# Minibinder variants against a ParB/Sulfiredoxin domain-containing protein

The target was a ParB/Sulfiredoxin domain-containing protein from the Patescibacteria group.

Target sequence, possibly a single domain: MIYIKMQNSNQPPRALIDVGLNMFVDTVKLRGLPLPIVEVEMKKLIWHFDMPVWEKDGTDDWNLTPWEVIRKEKGSAEHQKKVAEADTSHPIIITNYNSRYVVLDGVHRLVKVYMNGEKKIKAKIIPTEYLSRKEFQT

Starting binder sequence: LPSEEEVARKRAEVIKALAAHFLGVDDAGAHVEGVEEFDGIYTGRMYNDDEDNPIEATFSLWQASPDDADRWQATVISDGRTFYFDIEIVN

The predicted pose of the binder on its target:
Amino acid sequence: MIYIKMQNSNQPPRALIDVGLNMFVDTVKLRGLPLPIVEVEMKKLIWHFDMPVWEKDGTDDWNLTPWEVIRKEKGSAEHQKKVAEADTSHPIIITNYNSRYVVLDGVHRLVKVYMNGEKKIKAKIIPTEYLSRKEFQT
Amino acid sequence: LPSEEEVARKRAEVIKALAAHFLGVDDAGAHVEGVEEFDGIYTGRMYNDDEDNPIEATFSLWQASPDDADRWQATVISDGRTFYFDIEIVN
């Protein structure tokens, strides 16, 4: 009665697929939309830190969580560097899906802002219906 | 929306099933402790009773959608390895 399926690590977490964020959404075009930049509470976004959204060093899989990068665990050095180099002056790109904010672009910036002890982050909130339009797909 | 009681009951069932599944034991041999909640994310520790082949892990668990008490997702970290699960309650 409870079906437990380990996801193949060569695919993104189901939570990201469910919002329609497949590998074909053009975040560059979404970033260019003339939408207001707003501040969003970090606590609404930290749930991303529990998902394996990155790859461990030397792999091509979805097998590394942001928490593991923050804790500096084995295999996280490349993503630690990307966090350190992230430019937090640019807003992250998010959408509101099923009563949760889902990050479309900017998880390295999000981690950097979190590690700086900040309680809010600048974001552009994309209406979810834009994600299905052809002009925003690659 | 499902009631808070329904969600909590199903969450407890999912945690127990995930622990038994990941540890490769029956429900009696799967132990869970330290369950805490932060903003809809439930974390805890799970371990087996096998002194010769001990397995210990941490998990993070959440509903896939707040309007669906039958779909859950989890990350399990054990011995430096990270696993992601999609979990469905079939009625």

All structures and binding effects described here were predicted by computation, and none was measured.

## Step 1: L18->A

L18, in the binder's helix 1, packed against target I4. When L18->A was applied, predicted binding weakened sharply, and the starting design remained the running best. No reliable complex emerged, probably because alanine left a gap beside I4 or within the binder.

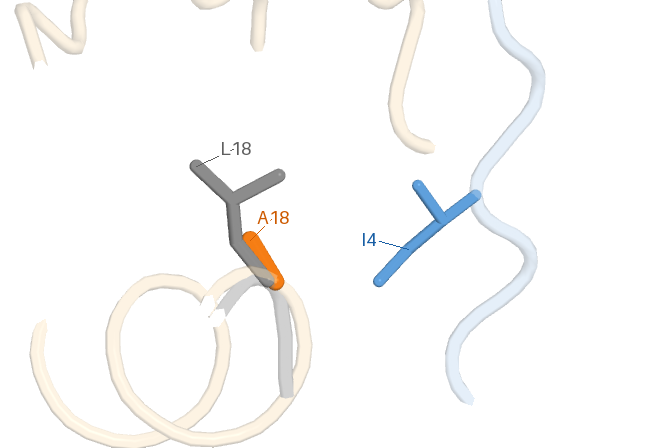
L18->A laid onto the earlier pose near target I4, with the old side chain gray, the new one orange and target residues blue. Throughout, dashed lines are the polar contacts of just the one model drawn; only those that persist from model to model count as bonds in the text.

## Step 2: E13->A/Y42->T

E13 in helix 1 grazed target I2, while Y42 in strand 3 had no consistent target contact. Per the model, binding after E13->A/Y42->T moved upward, and this variant became the running best. Neither position gained contacts, but binder D86 formed a salt bridge with target R14. The benefit may have been indirect and could not be assigned to either edit alone.

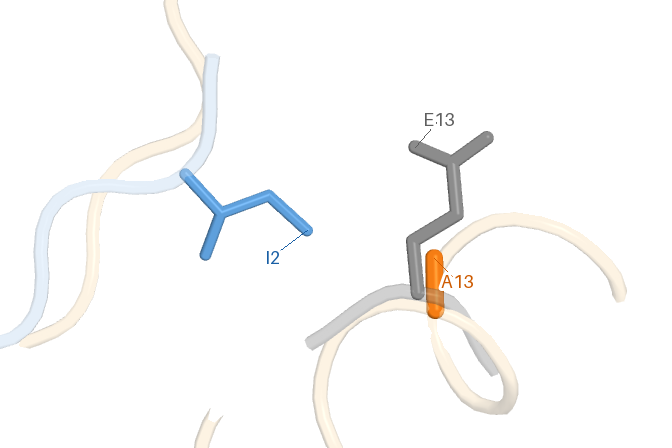
E13->A beside target I2.

## Step 3: A17->W/I87->Y

A17 in helix 1 rested against target I2, and I87 in strand 6 against target I4. The computed call for A17->W/I87->Y was that binding was far down, so both edits were dropped. The binder could not be placed with confidence. Either aromatic ring may have crowded this hydrophobic patch.

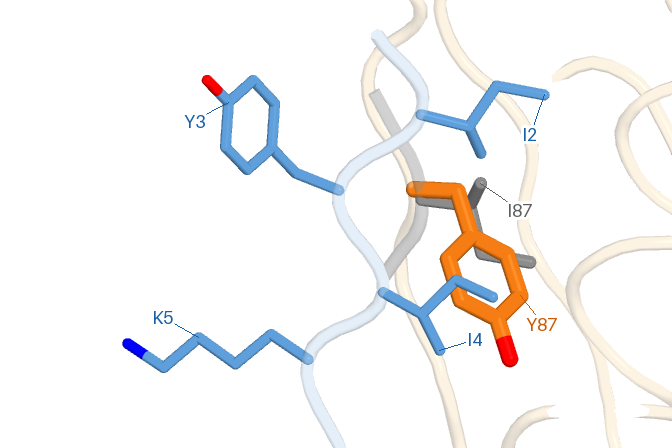
I87->Y laid onto the earlier pose beside target I2, Y3, I4 and K5.

## Step 4: Y84->L

Y84 in strand 6 paired backbones with target Q7, packed against target Q7, P13, R14 and P52, and hydrogen-bonded to the R14 backbone. With Y84->L present, the binder's predicted hold loosened greatly, and tyrosine stayed. The variant had no dependable pose. Leucine is hydrophobic, but probably could not replace the broad ring and its hydroxyl.

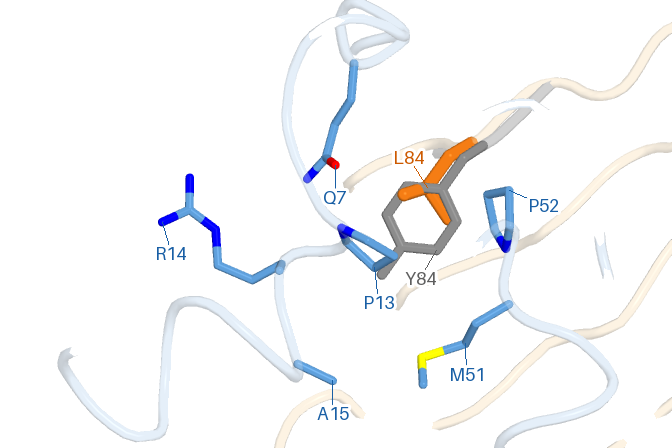
Y84->L among target Q7, P13, R14, A15, M51 and P52.

## Step 5: L18->V

This edit put valine at the helix 1 position where leucine met target I4. As a variant of the running best, L18->V was predicted to bind about equally well, and it was not adopted. V18 only brushed I4. Set beside alanine, this suggested that the position needed some hydrophobic bulk but tolerated looser contact with the target.

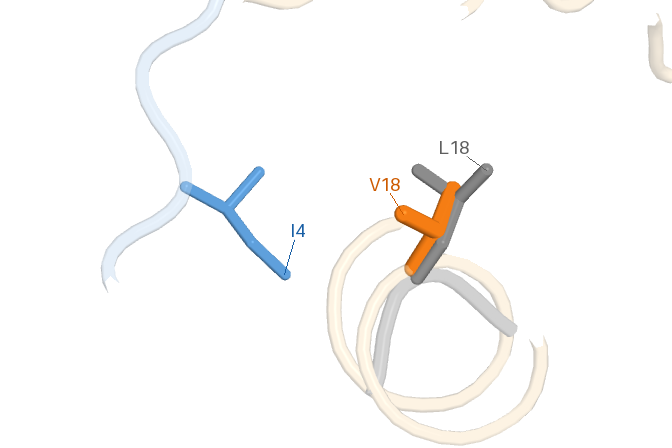
L18->V beside target I4.

## Step 6: I41->R/R71->M

I41 in strand 3 lay against target W47, and R71 in strand 5 sat near the like charge of target R14. When I41->R/R71->M was applied, modelled binding weakened, and the pair was set aside. R41 packed against target D50 and formed a salt bridge with it, while M71 made no lasting target contact. The apparently better charge pairing may not have repaid the lost W47 packing, though the edits were not separated.

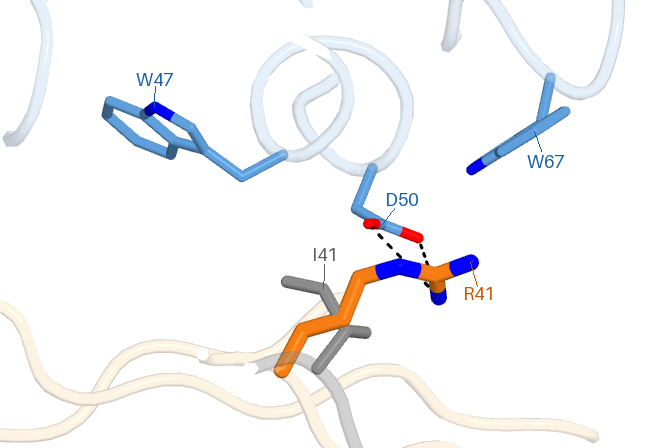
I41->R near target W47, D50 and W67.

## Step 7: Y84->E

Glutamate replaced the strand 6 tyrosine that lay among target Q7, P13, R14 and P52. Per the model, binding after Y84->E moved steeply downward, leaving the running best unchanged. No trustworthy pose resulted. Although target R14 offered an opposite charge, a carboxylate probably suited the proline-flanked site poorly and could not supply the ring's packing.

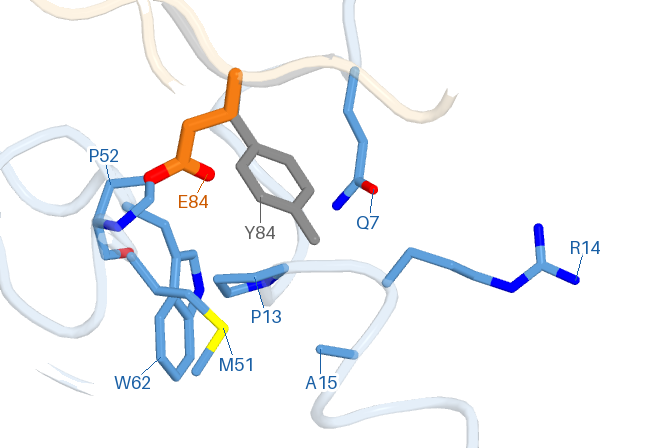
Y84->E laid onto the earlier pose among the target's Q7, P13, R14, A15, M51, P52 and W62.

## Step 8: T82->I

T82 in strand 6 packed against target N63 and hydrogen-bonded to target E68. The prediction for T82->I put binding far down, so threonine was kept. The bound arrangement became uncertain. Isoleucine keeps threonine's branching but is larger and lacks its hydroxyl, so it likely sacrificed the E68 bond while adding nonpolar bulk to a polar site.

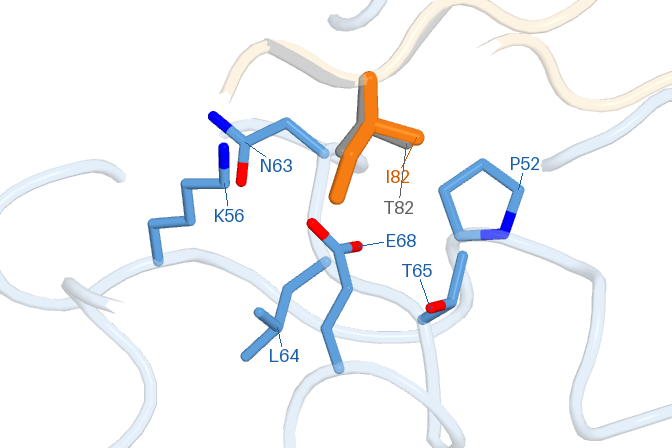
T82->I laid onto the earlier pose near target P52, K56, N63, L64, T65 and E68.

## Step 9: A17->M/I87->M

Methionines replaced A17 in helix 1 and I87 in strand 6, which touched target I2 and I4 respectively. With A17->M/I87->M present, the binder's computed hold loosened severely, and neither edit was kept. No convincing complex was found. Flexible chains fared poorly here just as rings had, suggesting a tight shape requirement at one or both positions.

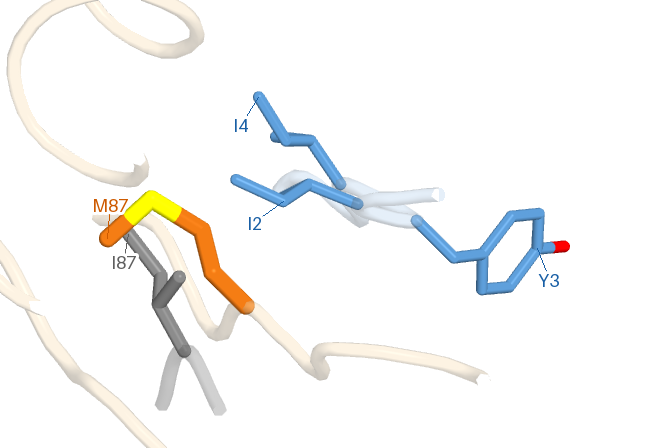
I87->M beside target I2, Y3 and I4.

## Step 10: Y84->I

Isoleucine took the place of the strand 6 tyrosine spanning target Q7, P13, R14 and P52. As a variant of the running best, Y84->I was a much weaker predicted binder and was discarded. Its placement was unresolved. Together with leucine and glutamate, it pointed to a need for tyrosine's size and flat shape, although ring and hydroxyl were never tested separately.

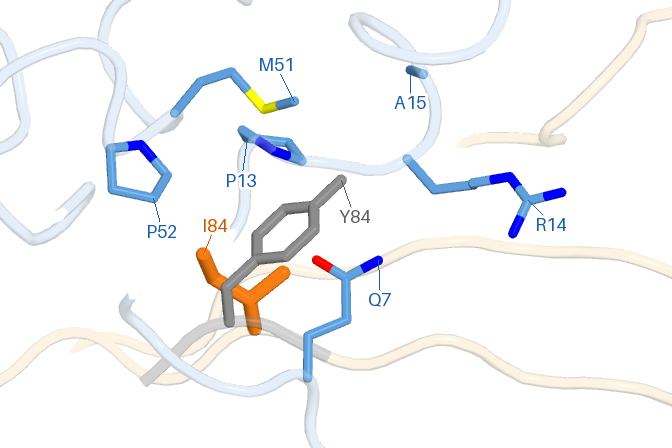
Y84->I among target Q7, P13, R14, A15, M51 and P52.

## Step 11: S60->T/V90->M

S60 in strand 4 touched and hydrogen-bonded to target D50. V90 in strand 6 paired backbones with target M1 and leaned on target Y3. When S60->T/V90->M was applied, predicted binding weakened greatly, and the running best stood. No reliable pose remained. Threonine's extra methyl may have disturbed the D50 bond, or losing valine may have destabilized the strand's end.

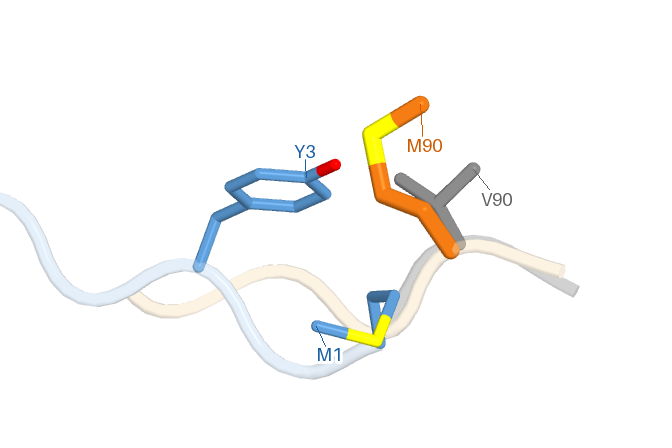
V90->M laid onto the earlier pose beside target M1 and Y3.

## Step 12: Q73->W

Q73 in strand 5 only skimmed target R14, A15 and D18. Per the model, binding after Q73->W moved strongly upward, and the edit joined E13->A/Y42->T in the running best. W73 packed against target R14, A15 and W47. Elsewhere, binder P66 gained packing with target R100, and binder Y84 with target M51. The large indole probably filled space that glutamine had left open between target helices, helping nearby residues settle.

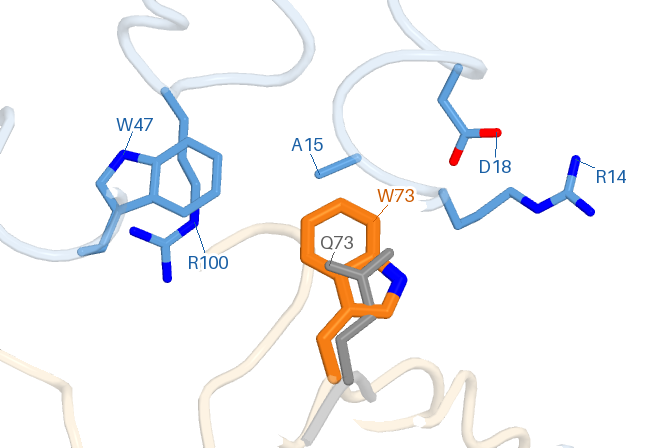
Q73->W among target R14, A15, D18, W47 and R100.

## Step 13: S65->W/T82->Q

S65, in a binder loop, touched target N98 and hydrogen-bonded to its backbone, while T82 in strand 6 engaged target N63 and E68. The computed call for S65->W/T82->Q was that binding was far down, and the pair was rejected.

W65 packed against target Y97, N98, R100 and V102, but Q82 only grazed target T65 and E68, and both original hydrogen bonds disappeared. Binder R71 gained packing with target R14. However, binder D67 lost its hydrogen bond to target S99, and binder Y84 lost packing with target R14 and M51. These losses apparently outweighed the added surface, with each edit's share unknown.

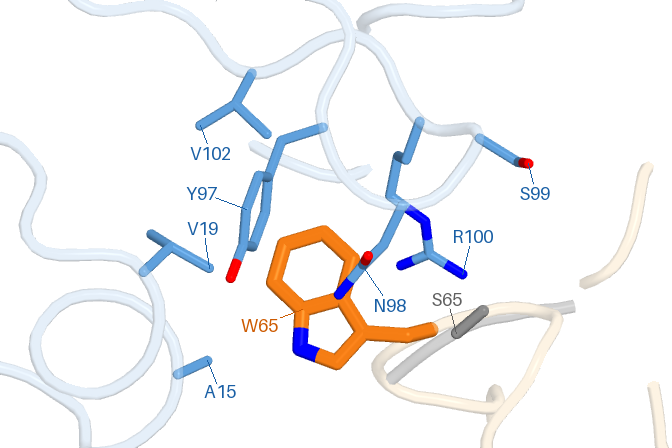
S65->W near target A15, V19, Y97, N98, S99, R100 and V102.

## Step 14: T75->I/Y84->L

T75 in strand 5 hydrogen-bonded to the backbone of target D50, and Y84 in strand 6 contacted target Q7, P13, R14, M51 and P52. With T75->I/Y84->L present, the modelled hold loosened drastically, so neither edit was carried forward. The binder had no well-defined placement. Y84->L had been damaging alone and may have sufficed here, leaving the cost of removing the T75 hydroxyl unclear.

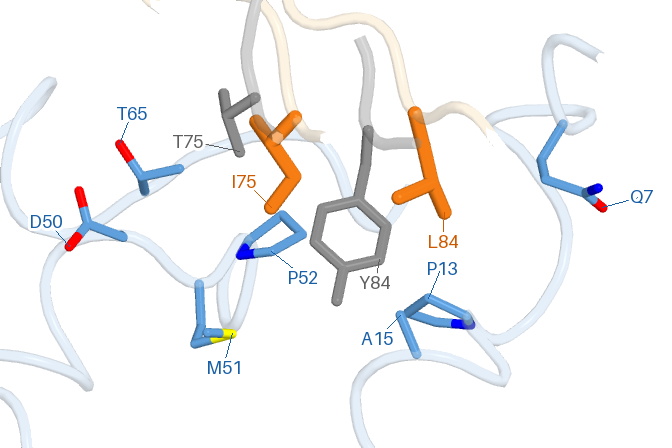
T75->I/Y84->L among target Q7, P13, A15, D50, M51, P52 and T65.

## Step 15: V14->Y

V14 in helix 1 made only glancing contact with target I2. As a variant of the running best, V14->Y was a weaker predicted binder, and valine stayed. Y14 packed against I2, but packing was lost between binder P66 and target R100, binder W73 and target W47, and binder D86 and target R14. The larger ring may have shifted the binder, buying one local contact at the expense of others.

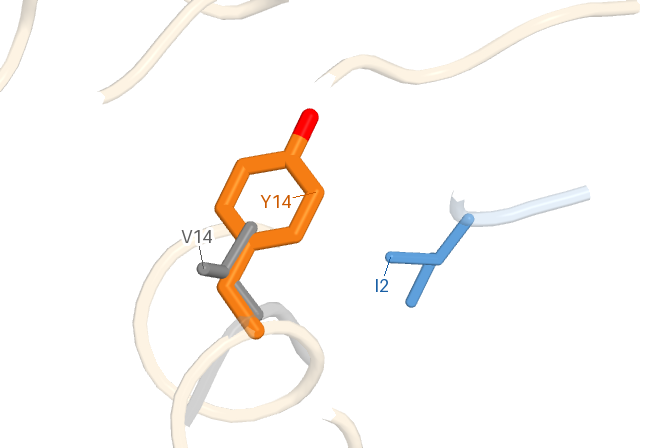
V14->Y beside target I2.

## Step 16: R81->V

R81 in strand 6 scarcely reached target K56. When R81->V was applied, computed binding weakened sharply, and arginine was retained. No credible pose was obtained, and the slight original contact did not explain so large a loss.

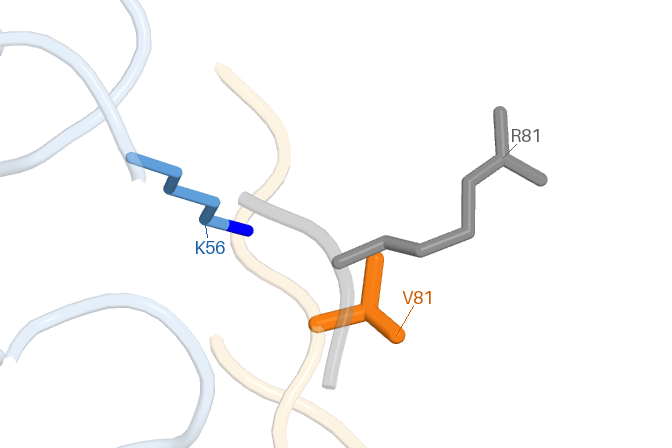
R81->V beside target K56.

## Step 17: W62->Y/I77->T

Binder W62 in strand 4 packed against target W47, D50 and M51, and I77 in strand 5 against target E68. Per the model, binding after W62->Y/I77->T moved far downward, and the running best was unchanged. The complex could not be modelled confidently. Both edits reduced nonpolar surface, so lost packing at either site was a plausible cause.

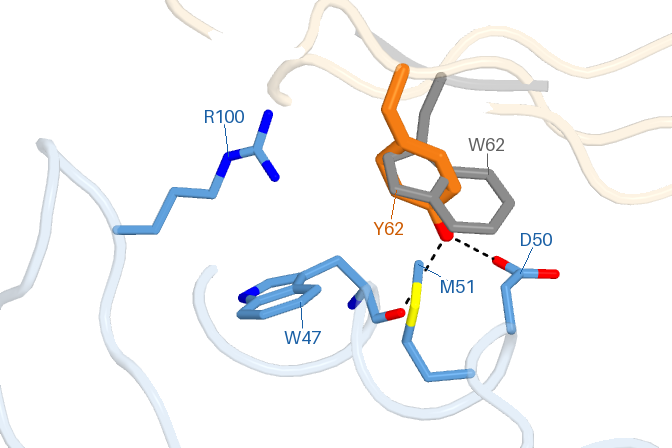
W62->Y near target W47, D50, M51 and R100.

## The overall best: E13->A/Y42->T/Q73->W

The best design carried E13->A/Y42->T/Q73->W. It was predicted to bind far better than the start, with a confidently modelled interface.

Final binder sequence: LPSEEEVARKRAAVIKALAAHFLGVDDAGAHVEGVEEFDGITTGRMYNDDEDNPIEATFSLWQASPDDADRWWATVISDGRTFYFDIEIVN

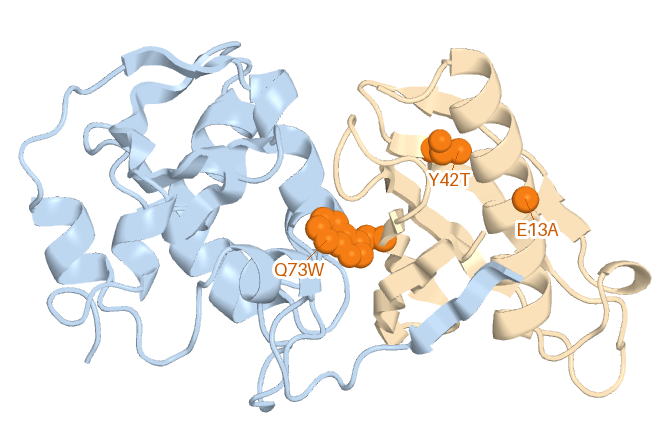
The final complex, with the target pale blue, the binder pale orange and the side chains changed by E13->A/Y42->T/Q73->W as orange spheres.

The predictions favored a binder whose strand 6 paired with the target's N-terminal segment, joining the backbones of binder Y84, D86, E88 and V90 to target Q7, K5, Y3 and M1. Binder A17, L18, H21, F83, F85 and I87 covered the hydrophobic target residues I2, I4 and M6. Position 18 accepted leucine or valine but not alanine, and small A17 with branched I87 was preferred to either replacement pair.

Around target R14, W47 and M51, the predictions favored large aromatics. The clearest evidence was for tryptophan at binder position 73 and tyrosine at 84, while support for binder W62 and hydrophobic I41 came only from paired edits. Small hydroxyl side chains appeared to suit the polar contacts: binder T82 with target E68 and, less certainly, binder S60 and T75 with target D50.

The predictions argued against aliphatic or acidic replacements for binder Y84, isoleucine at 82 and valine at 81. They also disfavored bulk that gained local contact while disturbing packing elsewhere, as tyrosine at 14 appeared to do. Added size was rewarded where it seemed to fill open space and left the surrounding interface largely intact.